# Substitutions in a minibinder against glutamyl-tRNA amidotransferase

The target is bacterial glutamyl-tRNA amidotransferase.

Target sequence: MSLLDRINADIKEAMKARDSLRLSVLRMLKSAIDYAAIEKKTDSLPDDAIVQVIQKEAKKRQDSIAQYESAGRADAAAQESDEQKILQNYLPKQLSADELESLVKDAIAEAGATSRKAMGQVMKIAVAKAAGRADGKSISALAGKLLS

Starting binder sequence: SYKKARKKLFKKGKKFLKKLFKDFGVKDPKFRRKITKIIEGFLDDAMEVFGENPDDKDYEFIGEVMRKAVGQLVKDQ

Modelled complex:
Amino acid sequence: MSLLDRINADIKEAMKARDSLRLSVLRMLKSAIDYAAIEKKTDSLPDDAIVQVIQKEAKKRQDSIAQYESAGRADAAAQESDEQKILQNYLPKQLSADELESLVKDAIAEAGATSRKAMGQVMKIAVAKAAGRADGKSISALAGKLLS
Amino acid sequence: SYKKARKKLFKKGKKFLKKLFKDFGVKDPKFRRKITKIIEGFLDDAMEVFGENPDDKDYEFIGEVMRKAVGQLVKDQ
Repeated sequence: MSLLDRINADIKEAMKARDSLRLSVLRMLKSAIDYAAIEKKTDSLPDDAIVQVIQKEAKKRQDSIAQYESAGRADAAAQESDEQKILQNYLPKQLSADELESLVKDAIAEAGATSRKAMGQVMKIAVAKAAGRADGKSISALAGKLLS
Repeated sequence: SYKKARKKLFKKGKKFLKKLFKDFGVKDPKFRRKITKIIEGFLDDAMEVFGENPDDKDYEFIGEVMRKAVGQLVKDQ
């Protein structure tokens, strides 16, 4: 059963349960998946591409949580956190900052990289090592910092 | 019939969607088409789950979800 099939089934279950929060989150996620498929000129995305869409949507909620917490808006942060938890159920456990740094350092060492000239090879190795546990922008930002 | 029930649901849903466009100030035709496509997918899902005879609670739920979805899409714009 594909990740998209699971998301579609969960939309139906949320509707039966009248779970408006889950349904709203998952319908918008499905829309983002559909747009990503159009952008890649494909009829359907493979699971690894869908994971990247989910990671992007979850990152938006993480950024909002940080903003609301810094503004003392605990109620708004809790709402965003509930949305993020729904999305995270479809992801493997995400790497901590320390785990991600170790992963990127290992990828740099494996590539034999000493400068940003090797960024492409570092990214290939790091993305494969992450296996969907980190988004590509976070990986590339850290690799860029470490290779500077 | 299924076809008649679907026509009724979509008519009600699209009428409410026009109200939501007004409430949220959505004027851009490309953005309206994007939202409409998302809502039509949702209404098809609602037909599959609620069938031919949605009751008033079903319509209230559908409207609540539509309002939340449009609001979030406008916020994300």

All structures and binding outcomes here are computed predictions, not measurements.

## 1. E64N

Is binding to the target preserved in the E64N variant?

Prediction: Yes, essentially preserved.

On binder helix 3, Glu64 hydrogen-bonds to target Ser20, while the shorter asparagine finds no lasting partner. That bond seems to contribute little. The starting design remains the reference, the best so far, on which each new variant is built.

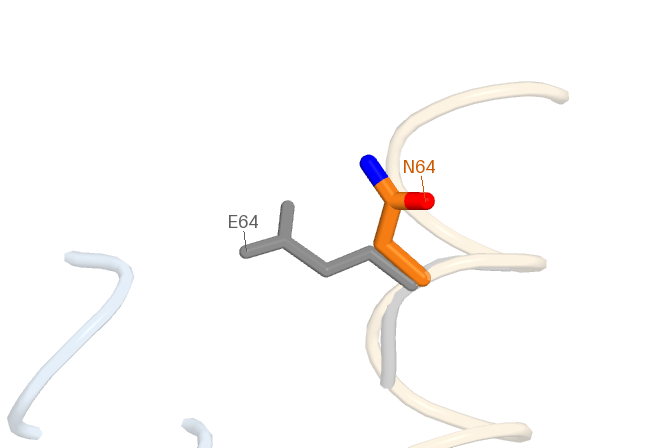
E64N, with the old side chain (gray) overlaid on the new (orange); target residues, blue in close-ups, are too distant to appear here. Dashes in these pictures mark polar contacts in a single prediction; a bond that most other predictions lack is treated as absent in the text.

## 2. F61Y

Does F61Y improve or worsen binding?

Prediction: Neither; it looks neutral.

Phe61, on binder helix 3, lies against target Arg18, Asp19, Ser20 and Leu23. Tyrosine keeps Arg18 and Leu23 and exchanges the others for Met15, which binder Asp45 now also touches. The trade appears even, and Phe61 stays.

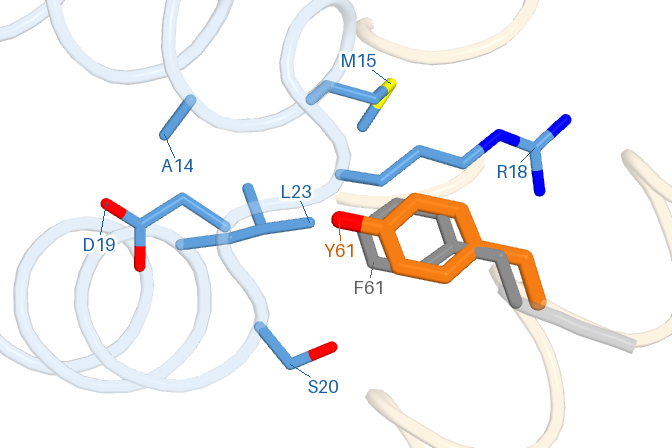
F61Y beside target Met15, Arg18, Asp19, Ser20 and Leu23.

## 3. D45W

After D45W, does the binder hold the target more or less tightly?

Prediction: Less tightly, it seems.

Asp45, on binder helix 2, forms a salt bridge with target Arg27. Tryptophan gives that up and spreads over target Asn8, Ile11, Met15 and Lys30. The broader contact probably fails to repay the lost charge pair, and Asp45 is retained.

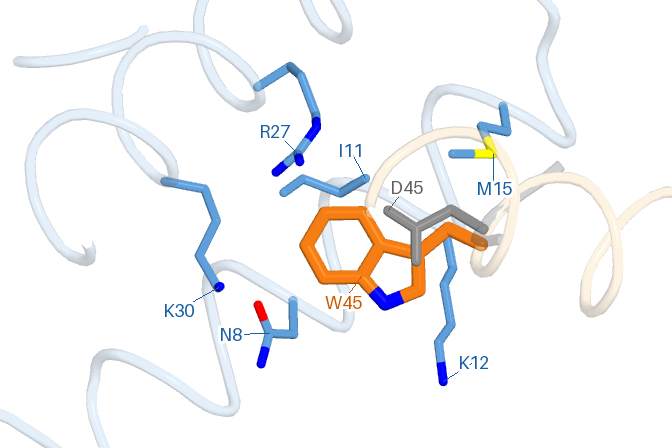
D45W among target Asn8, Ile11, Met15, Arg27 and Lys30.

## 4. L73A

Is there any binding benefit from L73A?

Prediction: Yes, a benefit is expected.

Both leucine and alanine touch target Met28 from binder helix 3. With alanine, binder Ile38 also reaches Met28, and binder Glu64 and Val65 settle against target Ser20 and Ser24, respectively, although binder Val49 leaves target Lys12. Less bulk may let the helices seat more closely. This variant becomes the reference.

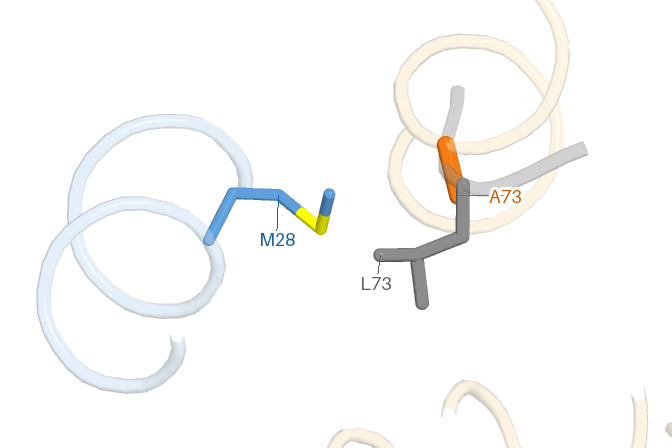
L73A next to target Met28.

## 5. F50S

Does F50S strengthen binding?

Prediction: No, binding gets much weaker.

Phe50, on binder helix 2, rests against target Met15 and Arg18. Small, polar serine holds neither, and binder Gln72 and Ala73 lose touch with target Glu83 and Met28, respectively. Removing hydrophobic cover from Met15 is a likely cause. The reference keeps Phe50.

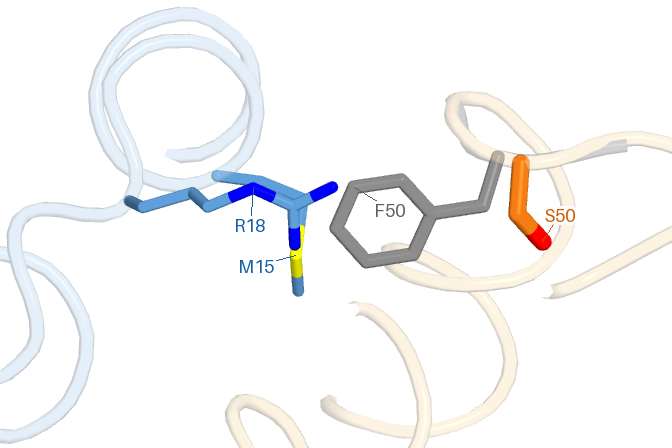
F50S with target Met15 and Arg18.

## 6. F50Y

Should F50Y be avoided?

Prediction: Yes, binding drops.

Tyrosine still covers target Met15 and adds a hydrogen bond to its backbone, but loses target Arg18. Among other shifts, binder Gln72 parts from target Ser24 and Glu83. Accommodating the hydroxyl may move the binder enough to outweigh the new bond. Phe50 stays.

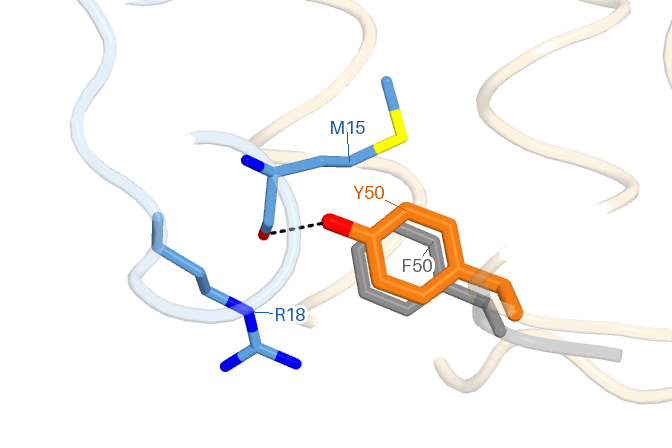
F50Y with target Met15 and Arg18.

## 7. F42L

Is binding preserved in the F42L variant?

Prediction: Preserved and improved.

Phe42, on binder helix 2, contacts target Met15, Leu23 and Arg27; leucine keeps only Leu23 and Arg27. The contacts alone do not explain the gain, though a smaller hydrophobic side chain may fit more comfortably. F42L joins L73A in the reference.

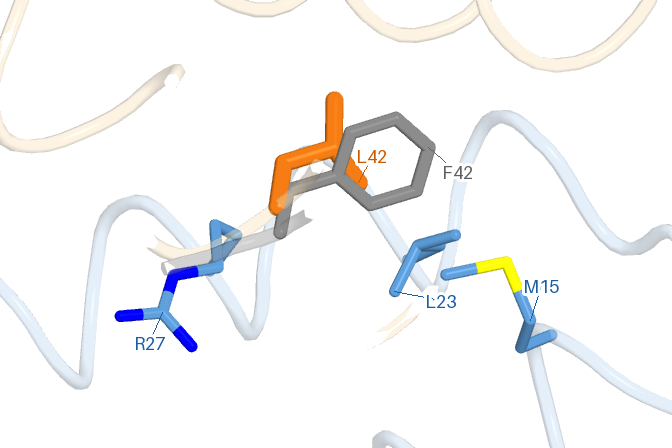
F42L facing target Met15, Leu23 and Arg27.

## 8. K68L

Can you tell whether K68L improves or worsens binding?

Prediction: Neither; it appears neutral.

Lys68, on binder helix 3, lies along target Ser20 and Leu21, whereas leucine touches only Ser20. The lysine forms no salt bridge with the target, which may be why its charge is dispensable. The reference is unchanged.

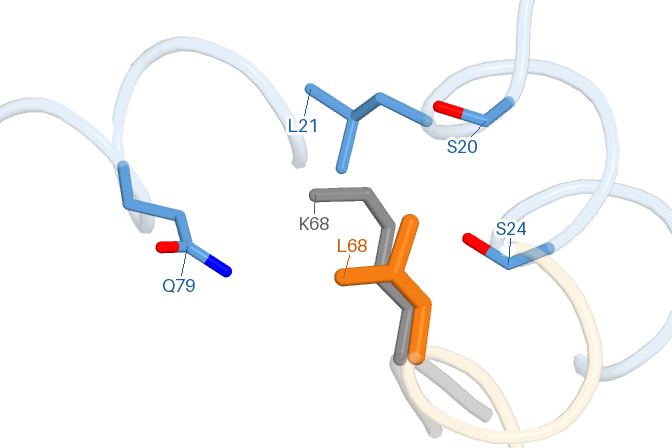
K68L near target Ser20, Leu21, Ser24 and Gln79.

## 9. A69M

After A69M, does the binder bind more or less avidly?

Prediction: More avidly, it seems.

Ala69, on binder helix 3, only grazes target Ser24 and Met28. Long, flexible methionine nestles against both and against target Arg27, probably filling vacant space. Binder Asp76 also gains a salt bridge with target Lys60, although some contacts go, including that of binder Leu42 with Arg27. A69M is carried forward.

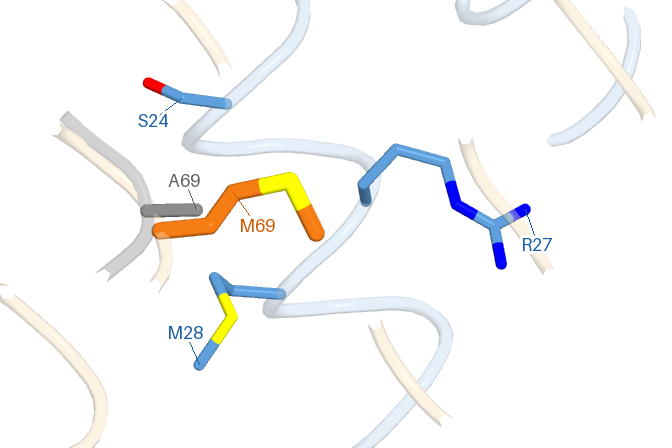
A69M facing target Ser24, Arg27 and Met28.

## 10. M69D

Does M69D bring any binding benefit?

Prediction: None. It is a liability.

Aspartate hydrogen-bonds to target Ser24 and still touches Met28, but loses Arg27. Binder helix 2 gains some contacts while giving up others with target Lys12, Met15 and Leu23. A short, charged group seems a poor replacement for methionine's nonpolar bulk, so Met69 stays.

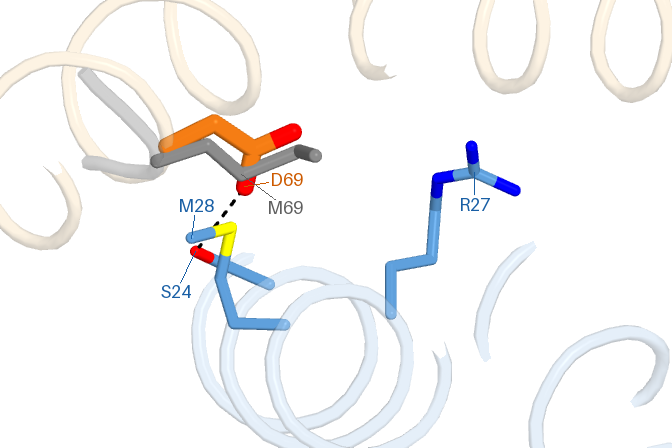
M69D facing target Ser24, Arg27 and Met28.

## 11. E64I

Does E64I strengthen binding to the target?

Prediction: No, binding stays about the same.

Binder Glu64 both leans on target Ser20 and hydrogen-bonds to it; isoleucine merely brushes it. As with asparagine, losing the bond costs little, perhaps because water can replace it. The substitution is not kept.

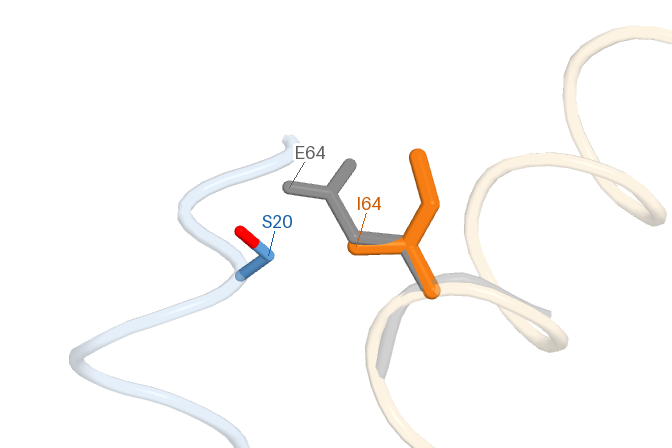
E64I beside target Ser20.

## 12. D58S

Should D58S be avoided?

Prediction: Not necessarily; it is neutral.

Asp58, on binder helix 3, forms a salt bridge with target Arg18. Serine hydrogen-bonds to the same arginine, suggesting that an uncharged polar partner suffices at this loop. The reference retains Asp58.

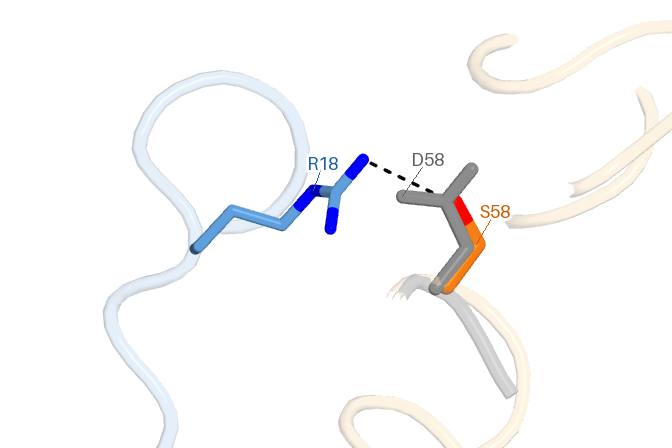
D58S beside target Arg18.

## 13. K68V

Is binding preserved with K68V?

Prediction: No, it is reduced.

Binder Lys68 now spans target Ser20, Leu21 and Ser24. Valine reaches only Ser24, and the salt bridge from binder Asp76 to target Lys60 disappears. Since leucine is tolerated in an earlier reference, valine's short reach or weaker helix preference seems a likelier cause than the missing charge. Lys68 stays.

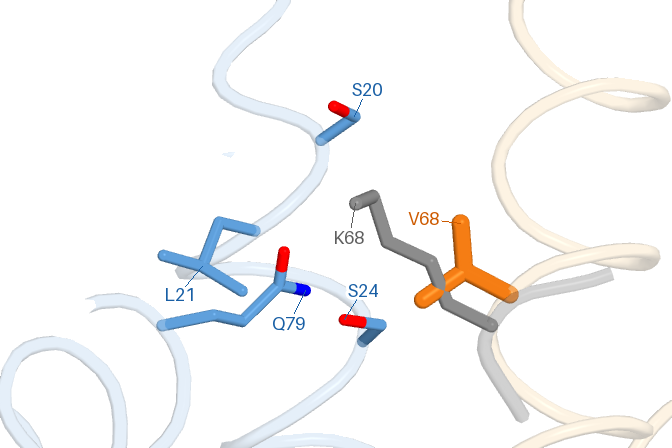
K68V near target Ser20, Leu21, Ser24 and Gln79.

## 14. Q72M

Can you tell me whether Q72M improves or worsens binding to the target?

Prediction: Neither; binding looks much the same.

Gln72, on binder helix 3, touches target Met28. Methionine adds target Ser24, Val25 and Glu83, and binder Lys75 gains a salt bridge with Glu83. Why these additions bring no advantage is unclear from the contacts. The reference stands.

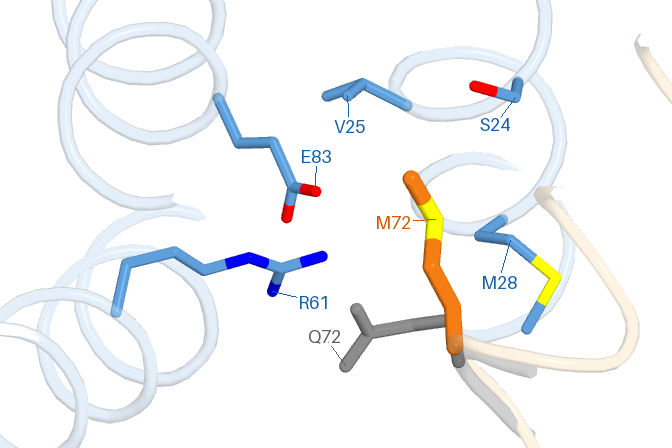
Q72M among target Ser24, Val25, Met28, Arg61 and Glu83.

## 15. L42I

After L42I, is the target held more or less tightly?

Prediction: Less tightly, it seems.

Isoleucine keeps leucine's contact with target Leu23 and adds Arg27, while binder Gln72 loses target Met28. The isomers are equal in size, so shape probably matters: branching next to the backbone may suit this helical site poorly. Leu42 is retained.

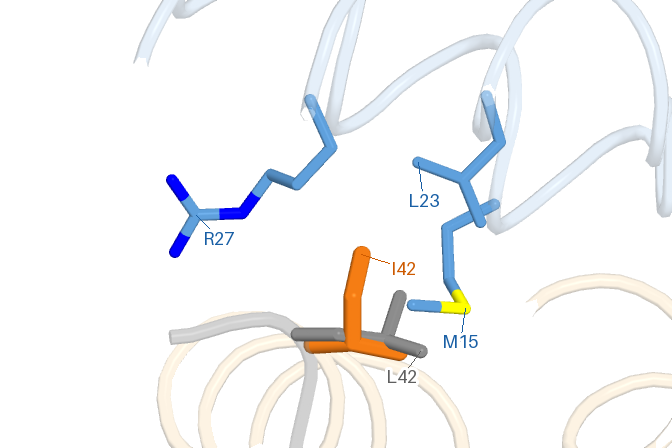
L42I facing target Met15, Leu23 and Arg27.

## 16. G41A

Is there any binding benefit from G41A?

Prediction: No benefit, no harm.

Gly41, on binder helix 2, scarcely reaches target Arg27, and the same holds for alanine. A methyl group is apparently too small to matter here. Gly41 stays.

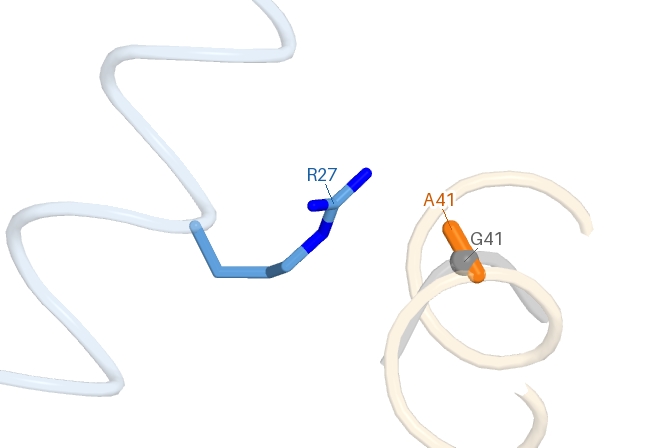
G41A near target Arg27.

## 17. G41D

Does G41D strengthen binding?

Prediction: No, it is about the same.

Unlike glycine, aspartate forms a salt bridge with target Arg27, but it also sits near the negative charge of target Asp34. Attraction and repulsion may cancel. The substitution is not carried forward.

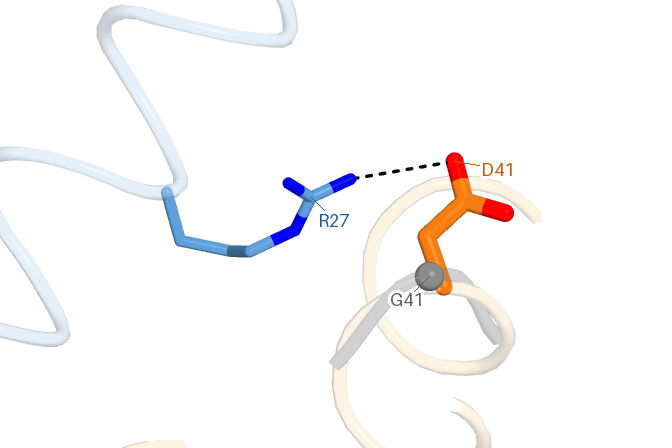
G41D near target Arg27.

## 18. F50L

Should F50L be avoided?

Prediction: Not necessarily; binding looks unchanged.

Leucine keeps target Met15 covered but loses Arg18, while binder Val49 regains target Lys12. Set beside serine and tyrosine, this suggests that a wholly nonpolar contact with Met15 matters more than an aromatic ring or contact with Arg18. The reference keeps Phe50.

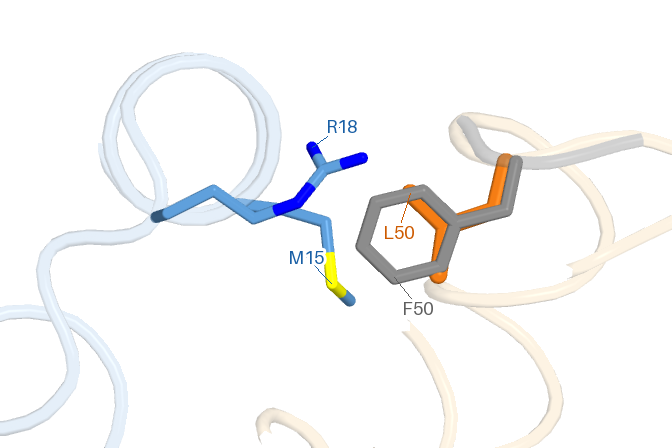
F50L with target Met15 and Arg18.

## What the target wants from a binder

The best design combines L73A, F42L and A69M. It is predicted to bind far better than the start, and its interface is modelled with confidence.

Final sequence: SYKKARKKLFKKGKKFLKKLFKDFGVKDPKFRRKITKIIEGLLDDAMEVFGENPDDKDYEFIGEVMRKMVGQAVKDQ

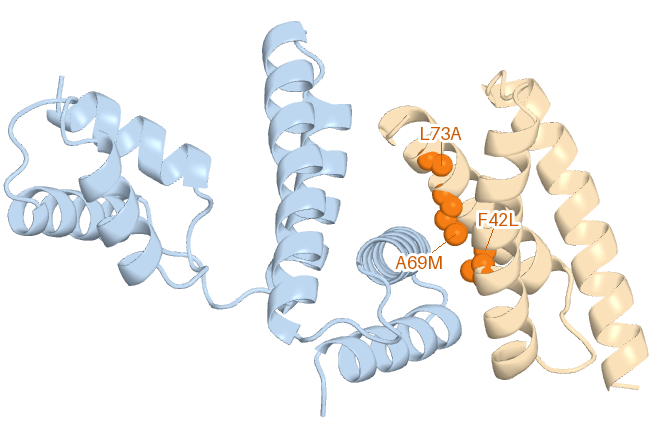
The final complex, with the target pale blue, the binder pale orange and the side chains of binder Leu42, Met69 and Ala73 as orange spheres.

The predictions favor nonpolar side chains sized to their sites. On binder helix 2, that means leucine at 42 against target Leu23, and phenylalanine or leucine at 50 over target Met15. On helix 3, it means methionine at 69 against target Ser24, Arg27 and Met28, with a small alanine at 73.

Among polar contacts, they favor keeping binder Asp45 paired with target Arg27. Binder position 68 appears to prefer lysine or leucine, either of which reaches target Ser20. Positions 41, 58, 61, 64 and 72 tolerate the substitutions tried, without predicted gain.

In the binder, the predictions argue most strongly against serine at 50, and also against tyrosine there, tryptophan at 45, aspartate at 69, and the β-branched isoleucine at 42 and valine at 68.